Antibody substitutions against a DUF1871 domain-containing protein

The target is a DUF1871 domain-containing protein from Paenibacillaceae.

Target sequence: MNRELFTLVKKIINEWDPSGLLAIHCPEDEYHSEINEIIIYLESQENLKDDELGNYIYKIFKEYLEEQFNETREKSIEISQRIIKEINDETYYR

Starting antibody Fv, numbered sequentially along each chain: VH: EVQLVQSGAEVKKPGASVKVSCEASGYNFTYYALNWVRQATGQGPEWMGWMNPKSGNTGYAQKFQGRVTLTGDTSISTAYMELSSLRSEDTAVYYCARSFNILFSSGPQALSLWGRGTLVTVSS VL: DIVMTQSPSILSASVGDRVTITCRASQTIIDRLAWYQQKPAEAPKLLIYKANILRSGVPSRFSGSGSGTEFTLTISSLQPDDFGIYYCQQSYDLPLNFGQGTKVEIK

Predicted structure:
């Protein structure tokens, strides 16, 4: 597991809080499974495209949260763009 | 189409320098580390160094420290490798190669996209 | 520097054979190991990364195993297209050294 990538994605997902679970004081690791899926996807994609990540995020959150997930596909794409932007702003190899 | 296009073959005399270019297309240049690898005839590949296209940060194999300079120009999605004080032992095919995945902190895990190579011949 | 040692240096085999190539690291590299195939006058082609993950588009007859210091590339049933030189490479620490290669040739 790339812990720095996990931390970055977790920050963004938790700020999003797509089912409001953190706002009602559920544990900070509530989205851990979804975050892990996103990390696995990011590490497996040879030629990552922003829209593909956003569609994947939508799919994964819909699968895990079902009726608790009411965000749009467009919002999921927006979150993916933020994830990619923050990865791109960080230094690889320091 | 995702590709790396390298500049053409070079013939140099000992003591000269060479600068090989590597133009990326079909992907976001700043998302991935670029590496340079050379290979002399009949020998295995030899890793020379990497460059982070976003920051300009580099890491070099100790063998080439002081002689190699890796740079990039994000406005034209192009990386460069300059090797100075050339010797006959530097005769090789020089490859640029991109990392497989976006890596936030630990660098490339594998080199998935390769240029066709640039033959640099150093002879008196 | 981490030294990567491949064995054998040359492997003679027939179409249909199961072949195994070994790569040993001079210190632990965990799973930071890639396998490449190279044909004459071509750049290396990535086959496997993270020791055992097959790159998309690579035939399923290729597989990787191992961790730490001992790694193996296996071709379950050798095909005519599989003759060439195979290299391992570690990505645990700089310099990202390659092995010296294993040539797989027709018996």
């Amino acid at each position: 597991m790339n812990r720095e990538l996990f931390t970055l994605v977790k920050k963004i997902i938790n700020e999003w809080d797509p089912s409001g679970l953190l706002a009602i004081h559920c544990p900070e690791d509530e989205y851990h499974s979804e975050i892990n899926e996103i990390i696995i996807y990011l590490e497996s994609q040879e030629n990552l495209k922003d829209d593909e990540l956003g569609n994947y995020i939508y799919k994964i959150f819909k699968e895990y949260l079902e009726e608790q997930f009411n965000e749009t596909r467009e919002k999921s794409i927006e979150i993916s763009q933020r994830i990619i932007k923050e990865i791109n702003d960080e230094t690889y190899y320091r | 189409e995702v590709q790396l296009v390298q500049s053409g073959a070079e013939v140099k005399k000992p003591g000269a320098s060479v600068k090989v270019s590597c133009e990326a297309s079909g992907y976001n240049f700043t998302y991935y580390a670029l590496n340079w690898v050379r290979q002399a005839t009949g020998q295995g590949p030899e890793w020379m160094g990497w460059m982070n296209p976003k920051s300009g940060n580099t890491g070099y194999a100790q063998k080439f420290q002081g002689r190699v300079t890796l740079t990039g120009d994000t406005s034209i999605s192009t990386a460069y490798m300059e090797l100075s004080s050339l010797r006959s032992e530097d005769t090789a095919v020089y490859y640029c190669a991109r990392s497989f995945n976006i890596l936030f902190s630990s660098g490339p895990q594998a080199l998935s996209l390769w240029g066709r190579g640039t033959l640099v011949t150093v002879s008196s | 520097d981490i030294v990567m040692t491949q064995s054998p240096s040359i492997l003679s085999a027939s179409v249909g054979d199961r072949v195994t190539i070994t790569c040993r690291a001079s210190q632990t590299i965990i799973d930071r190991l890639a396998w490449y195939q190279q044909k004459p006058a071509e750049a290396p082609k990535l086959l496997i990364y993270k020791a055992n993950i097959l790159r998309s588009g690579v035939p399923s007859r290729f597989s990787g195993s191992g961790s730490g210091t001992e790694f193996t590339l296996t071709i379950s049933s050798l095909q005519p297209d599989d003759f060439g030189i195979y290299y391992c490479q570690q990505s645990y620490d700089l310099p990202l050294n390659f092995g010296q290669g294993t040539k797989v040739e027709i018996k």

All structures are computed, and every verdict on whether binding rises, falls or holds is a prediction rather than a measurement.

Q: What happens when the starting design, our template, takes heavy-chain N to S at position 52, S to R at 55, N to D at 57 and F to M at 100?

A: Predicted binding is essentially unchanged, so the template stays. Heavy-chain S52 gives up the hydrogen bond and packing with target Y92, while R55 gains both with target D89. Heavy-chain M100 keeps target E46 but loses S44, and position 57 still only grazes the target. Gains and losses may cancel.

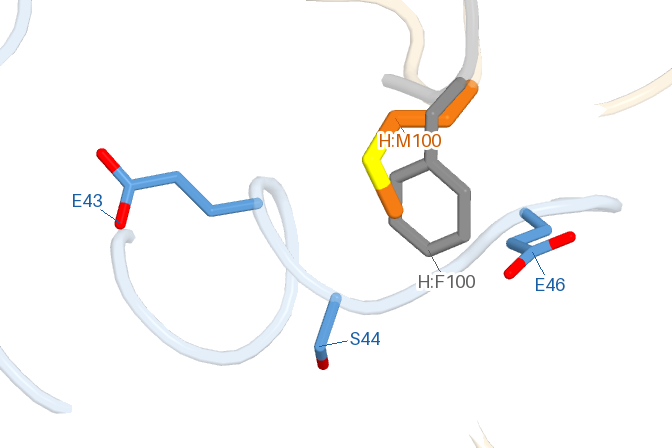
Heavy-chain F to M at position 100 near target E43, S44 and E46, with the old side chain gray, the new one orange and target residues blue. In every panel, a dashed line is a polar contact in that particular model; the text counts only contacts that most of the models share.

Q: What does heavy-chain F to T at position 100 do?

A: Predicted affinity decreases. In CDR-H3, the phenylalanine lies against target S44 and E46, whereas the smaller, polar threonine reaches only E46. The salt bridge from heavy-chain K54 to target D89 also disappears. This position may prefer a nonpolar side chain.

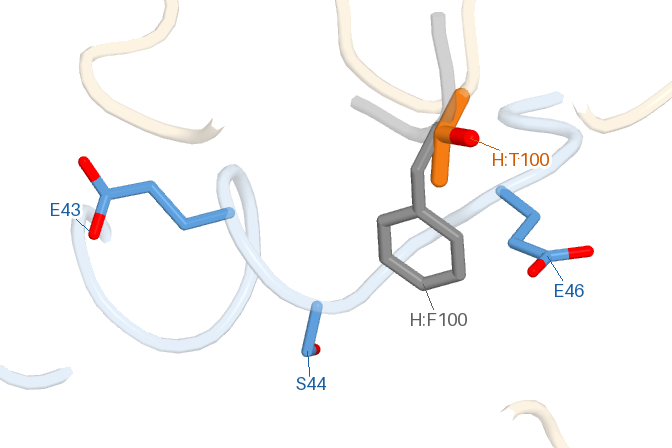
Heavy-chain F to T at position 100, with target E43, S44 and E46.

Q: How does heavy-chain S to P at position 105 fare?

A: It is predicted to stabilize the complex and becomes the template. The serine's hydrogen bond to target E4 gives way to proline packing against target Y93, and heavy-chain L103 gains target L5, L42 and E43. Proline restricts the backbone, which may hold CDR-H3 in a useful shape.

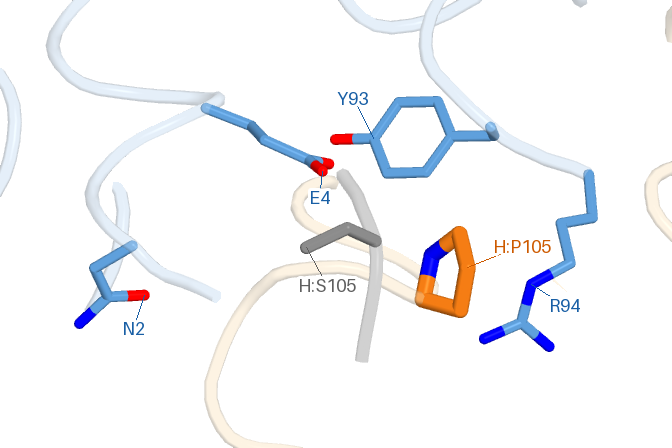
Heavy-chain S to P at position 105, with target N2, E4, Y93 and R94.

Q: And heavy-chain F to L at position 104?

A: Predicted binding is improved, and the substitution is carried forward. In the template, the phenylalanine only brushes target Y93. The antibody now shifts, and leucine settles against target L5, L42, E43 and I87. A branched aliphatic side chain appears to fit this largely hydrophobic patch better than a flat ring.

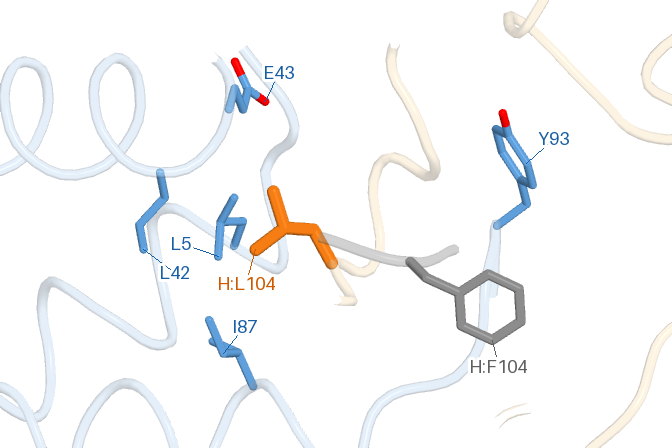
Heavy-chain F to L at position 104, with target L5, L42, E43, I87 and Y93.

Q: What follows from heavy-chain W to M at position 50 with P to H at 105?

A: The mutant is inferior by the score. The pose moves, and heavy-chain position 50 trades target T91 and Y92 for Y93. Heavy-chain H105 still touches target L5 and E90 but lacks the proline's backbone hydrogen bond with Y93. Losing either the broad tryptophan ring or the rigid proline could be responsible.

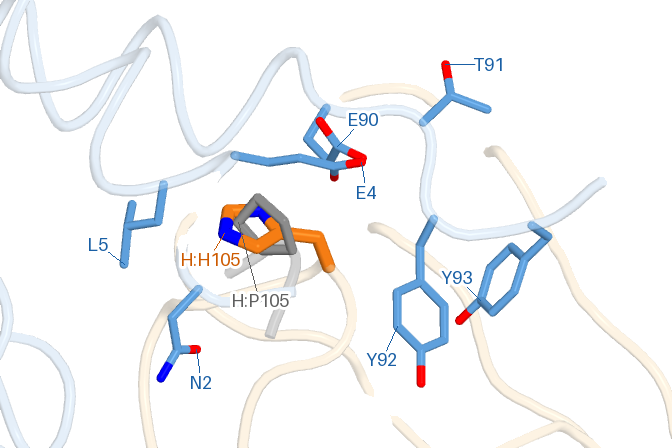
Heavy-chain P to H at position 105, with target N2, E4, L5 and E90 through Y93.

Q: What about heavy-chain R to G at position 98 with F to L at 100?

A: Predicted affinity decreases sharply. In the template, heavy-chain R98 hydrogen-bonds to target N47, and F100 covers target S44, Q45 and E46. The mutant cannot be placed reliably, so its contacts are unknown. Glycine removes the bonding side chain and may loosen the base of CDR-H3, but its effect is not isolated.

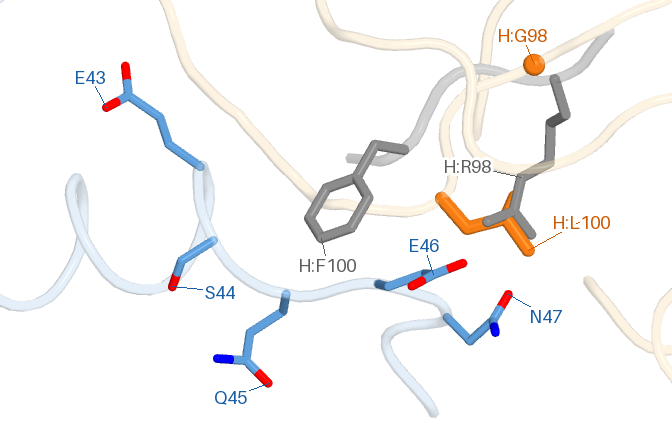
Heavy-chain R to G at position 98 and F to L at 100, overlaid on the template's pose, with target E43 through N47.

Q: What is the effect of heavy-chain Y to L at position 32?

A: This single substitution is predicted to destabilize the complex severely, leaving no dependable binding pose. The tyrosine, in CDR-H1, hydrogen-bonds to the backbone of target L48. Leucine has no polar side-chain group to do so, which suggests that this bond is an anchor.

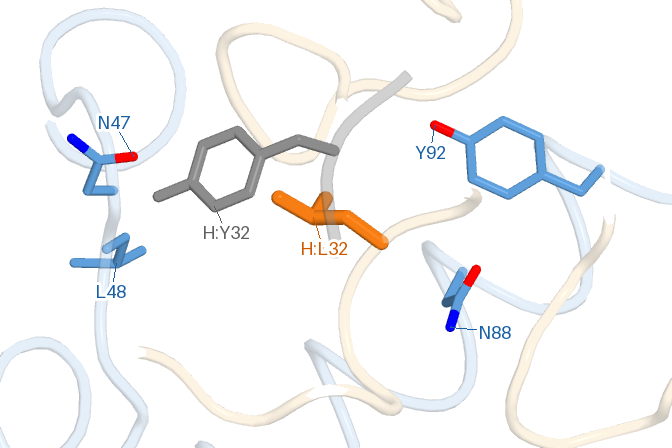
Heavy-chain Y to L at position 32, with target N47, L48, N88 and Y92.

Q: How does heavy-chain P to S at position 105 combine with light-chain Y to R at 92?

A: Predicted binding is reduced. The restored serine only skims the target, losing the proline's packing on target L5 and E90 and its backbone bond with Y93. Light-chain position 92 goes from marginal contact to nothing steady. The loss fits the earlier preference for proline, though arginine may contribute.

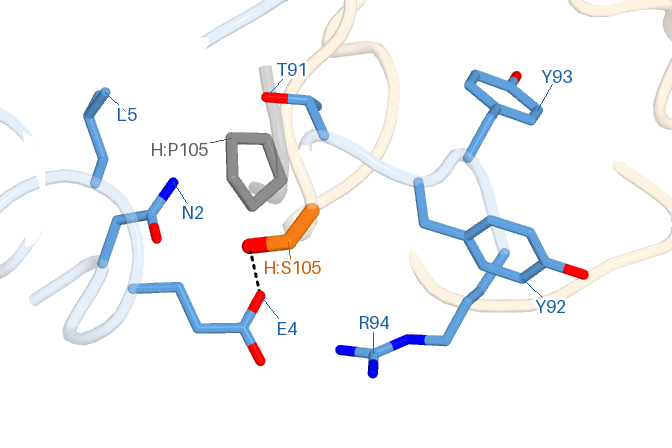
Heavy-chain P to S at position 105, with target N2, E4, L5 and T91 through R94.

Q: What does heavy-chain Y to N at position 32 do?

A: Predicted affinity decreases. Asparagine can form hydrogen bonds, but it misses the backbone of target L48 and only grazes target E46. Together with the leucine result, this suggests that the position needs tyrosine's reach as well as its polar tip.

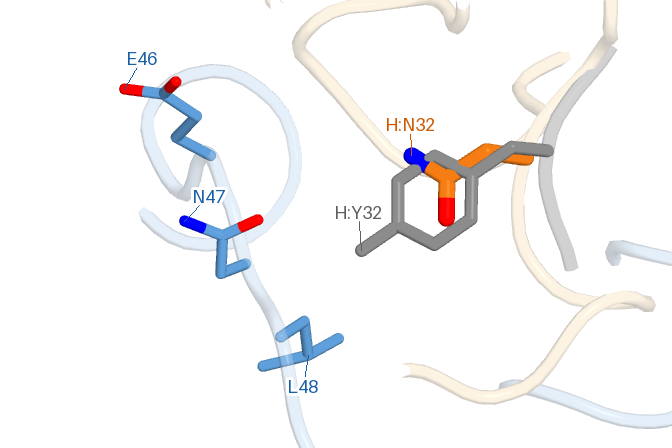
Heavy-chain Y to N at position 32, with target E46, N47 and L48.

Q: What comes of heavy-chain L to I at position 103 with light-chain L to W at 96?

A: The pair is superior by the score, and both enter the template. Heavy-chain position 103 moves from target E90 and Y92 to T91. Light-chain W96 contacts target Y93 as leucine did, but offers a broad aromatic face, and heavy-chain W50 now joins it there. Enclosing that tyrosine may help, although neither substitution is tested alone.

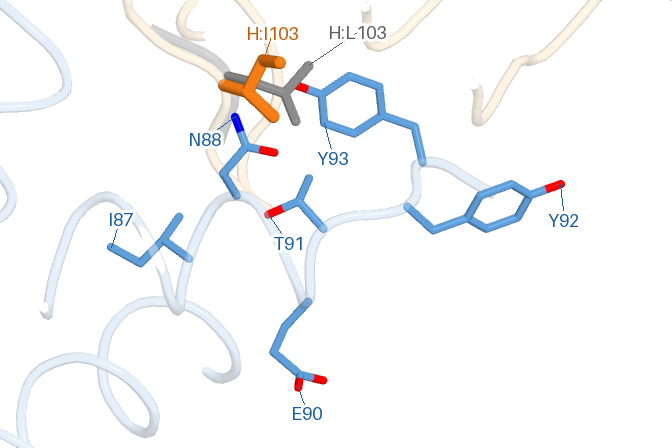
Heavy-chain L to I at position 103, with target I87, N88 and E90 through Y93.

Q: What happens with heavy-chain Y to W at position 31, K to Q at 54 and F to I at 100, plus light-chain R to K at 55?

A: Predicted affinity increases, and all four are kept. Where tyrosine touched only target I84, the larger heavy-chain W31 also spans L48, K49 and D50. Heavy-chain Q54 replaces a salt bridge with hydrogen bonds to target D89 and the K85 backbone. Heavy-chain I100 loses target S44 and Q45, keeps E46 and gains a backbone bond with N47. Light-chain K55 lacks the arginine's salt bridge to target E46, but light-chain Y49 now hydrogen-bonds to that glutamate. This mutant alone cannot apportion the credit.

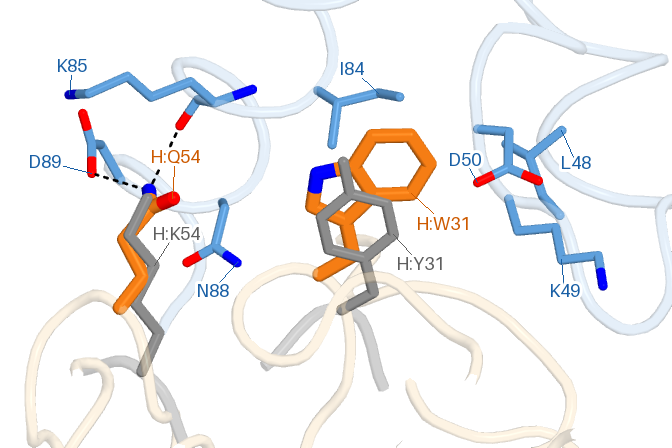
Heavy-chain Y to W at position 31 and K to Q at 54, with target L48, K49, D50, I84, K85, N88 and D89.

Q: How about heavy-chain W to Y at position 31 with light-chain S to T at 56?

A: Predicted binding is reduced. Tyrosine again reaches only target I84, and heavy-chain N28 loses its bond to the backbone of target D50. Light-chain T56 keeps the hydrogen bond to target E46 and adds another through its backbone. The smaller ring is therefore the likelier cause, though this is an inference.

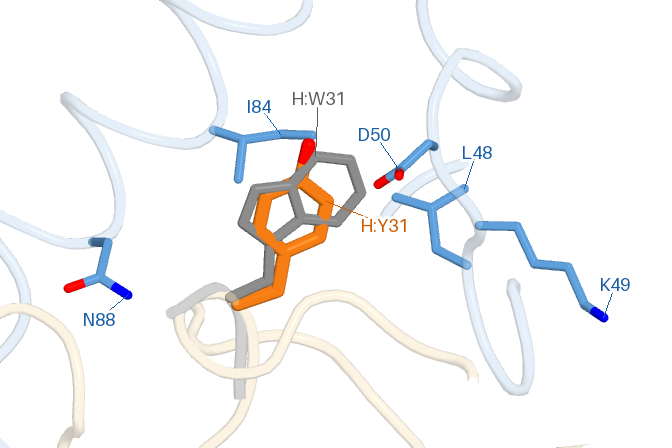
Heavy-chain W to Y at position 31, with target L48, K49, D50, I84 and N88.

Q: What does heavy-chain I to V at position 100 change?

A: Predicted affinity holds about level, and the template retains isoleucine. Valine preserves both the packing on target E46 and the backbone bond with target N47. Isoleucine's extra carbon seems dispensable.

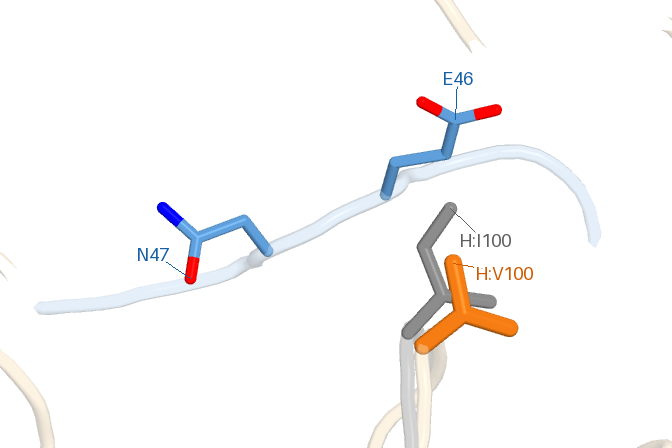
Heavy-chain I to V at position 100, with target E46 and N47.

Q: What results from heavy-chain I to R at position 100, L to Y at 104 and P to Y at 105, plus light-chain L to E at 94?

A: The mutant is far inferior by the score, and its pose shifts. Heavy-chain R100 bonds to the backbone of target E43 instead of N47. Heavy-chain Y104 and Y105 leave target L5, L42 and E43, both landing on T91. Light-chain E94 loses the leucine's packing on target Y93 and R94. Bulky or charged groups probably suit these nonpolar positions poorly, but no one substitution can be blamed.

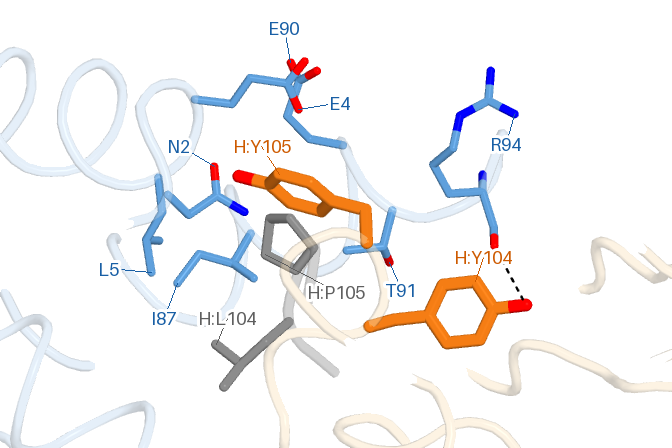
Heavy-chain L to Y at position 104 and P to Y at 105, with target N2, E4, L5, I87, E90, T91 and R94.

Q: How does heavy-chain G to R at position 107 fare?

A: It is predicted to destabilize the complex. Glycine hardly meets target Y93, and arginine only brushes Y93 and R94, while heavy-chain N28 loses its bond to target D50. These contacts explain little. The loop may need glycine's flexibility, or the new charge may sit badly near target R94.

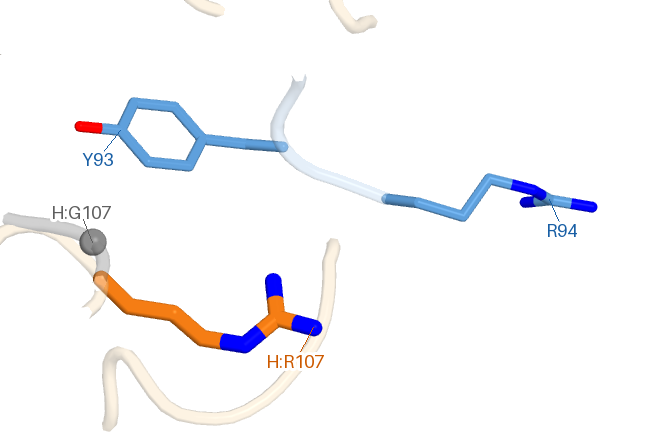
Heavy-chain G to R at position 107, with target Y93 and R94.

Q: And heavy-chain N to D at position 57 by itself?

A: Predicted binding is essentially unchanged, so asparagine stays. The two similarly shaped residues both rest against target Y92, and the added charge seems to matter little.

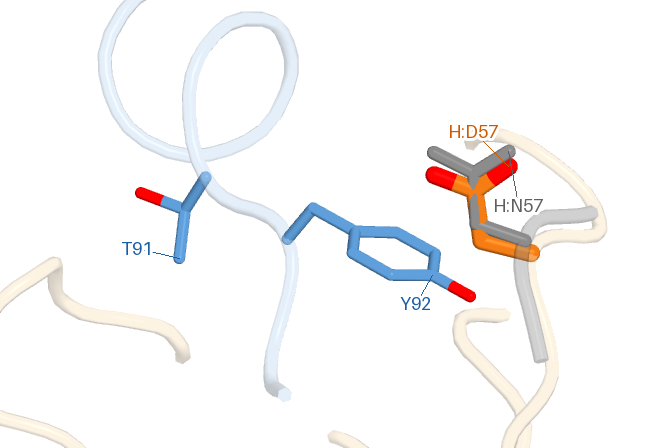
Heavy-chain N to D at position 57, with target T91 and Y92.

Q: What happens with heavy-chain Y to R at position 32, N to E at 57, I to P at 100 and P to S at 105?

A: Predicted affinity decreases steeply, and no trustworthy pose emerges. In the template, these positions contact target L48, Y92, E46 with N47, and L5, respectively. Replacing heavy-chain Y32 has already proved costly, and proline at 100 has no backbone NH to donate a hydrogen bond. Several causes are plausible.

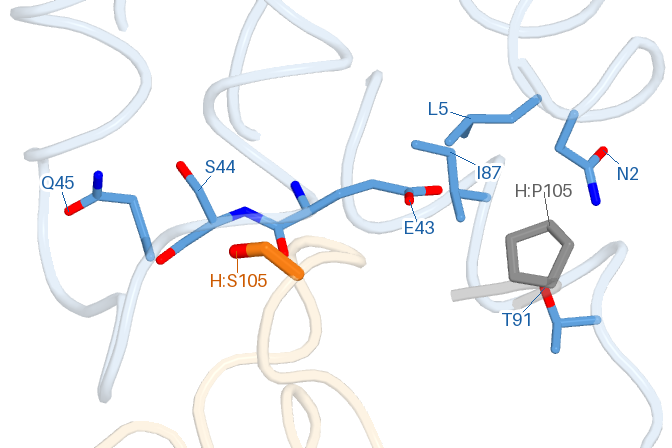
Heavy-chain P to S at position 105, overlaid on the template's pose, with target N2, L5, E43, S44, Q45, I87 and T91.

Q: Which design is best overall?

A: It is the template last updated by the four substitutions that include heavy-chain W31. It carries heavy-chain W31, Q54, I100, I103, L104 and P105, with light-chain K55 and W96. Its predicted binding is greatly improved over the start, and its interface is modelled with confidence.

Final sequence: VH: EVQLVQSGAEVKKPGASVKVSCEASGYNFTWYALNWVRQATGQGPEWMGWMNPQSGNTGYAQKFQGRVTLTGDTSISTAYMELSSLRSEDTAVYYCARSINIILPSGPQALSLWGRGTLVTVSS VL: DIVMTQSPSILSASVGDRVTITCRASQTIIDRLAWYQQKPAEAPKLLIYKANILKSGVPSRFSGSGSGTEFTLTISSLQPDDFGIYYCQQSYDLPWNFGQGTKVEIK

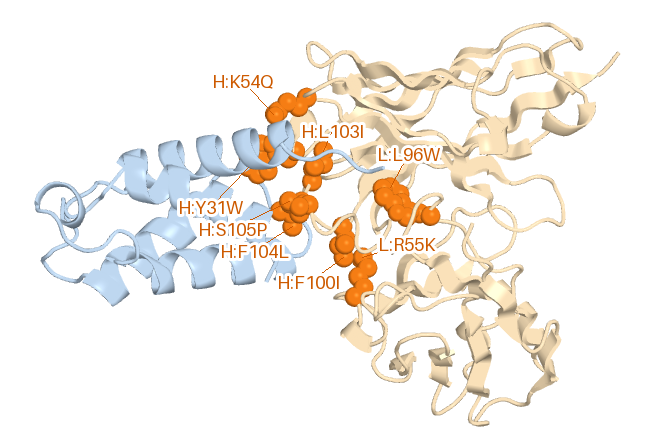
The whole final complex, with the target pale blue, the antibody pale orange and side chains that differ from the start as orange spheres.

Q: What does this target want from a binder?

A: Along the target loop from E46 to D50, the predictions favor tyrosine at heavy-chain 32 to reach the L48 backbone, and probably tryptophan at 31 for broad packing. Isoleucine or valine serves at heavy-chain 100, beside R98, which bonds to target N47. Light-chain Y49 and S56 supply hydrogen bonds to target E46.

Near target L5, L42 and E43, the predictions favor leucine at heavy-chain 104 followed by proline at 105. Toward the target's C terminus, the best design meets N88 and D89 with the amides of heavy-chain N52 and Q54. It surrounds target Y93 with heavy-chain W50 and P108 and light-chain L94 and W96, though their separate contributions are unresolved.

The predictions argue against replacing heavy-chain Y32 or P105, and against threonine at heavy-chain 100 or arginine at 107. With less certainty, because the substitutions came in groups, they also discourage removing heavy-chain R98 or W50 and putting a charge at heavy-chain 100 or light-chain 94.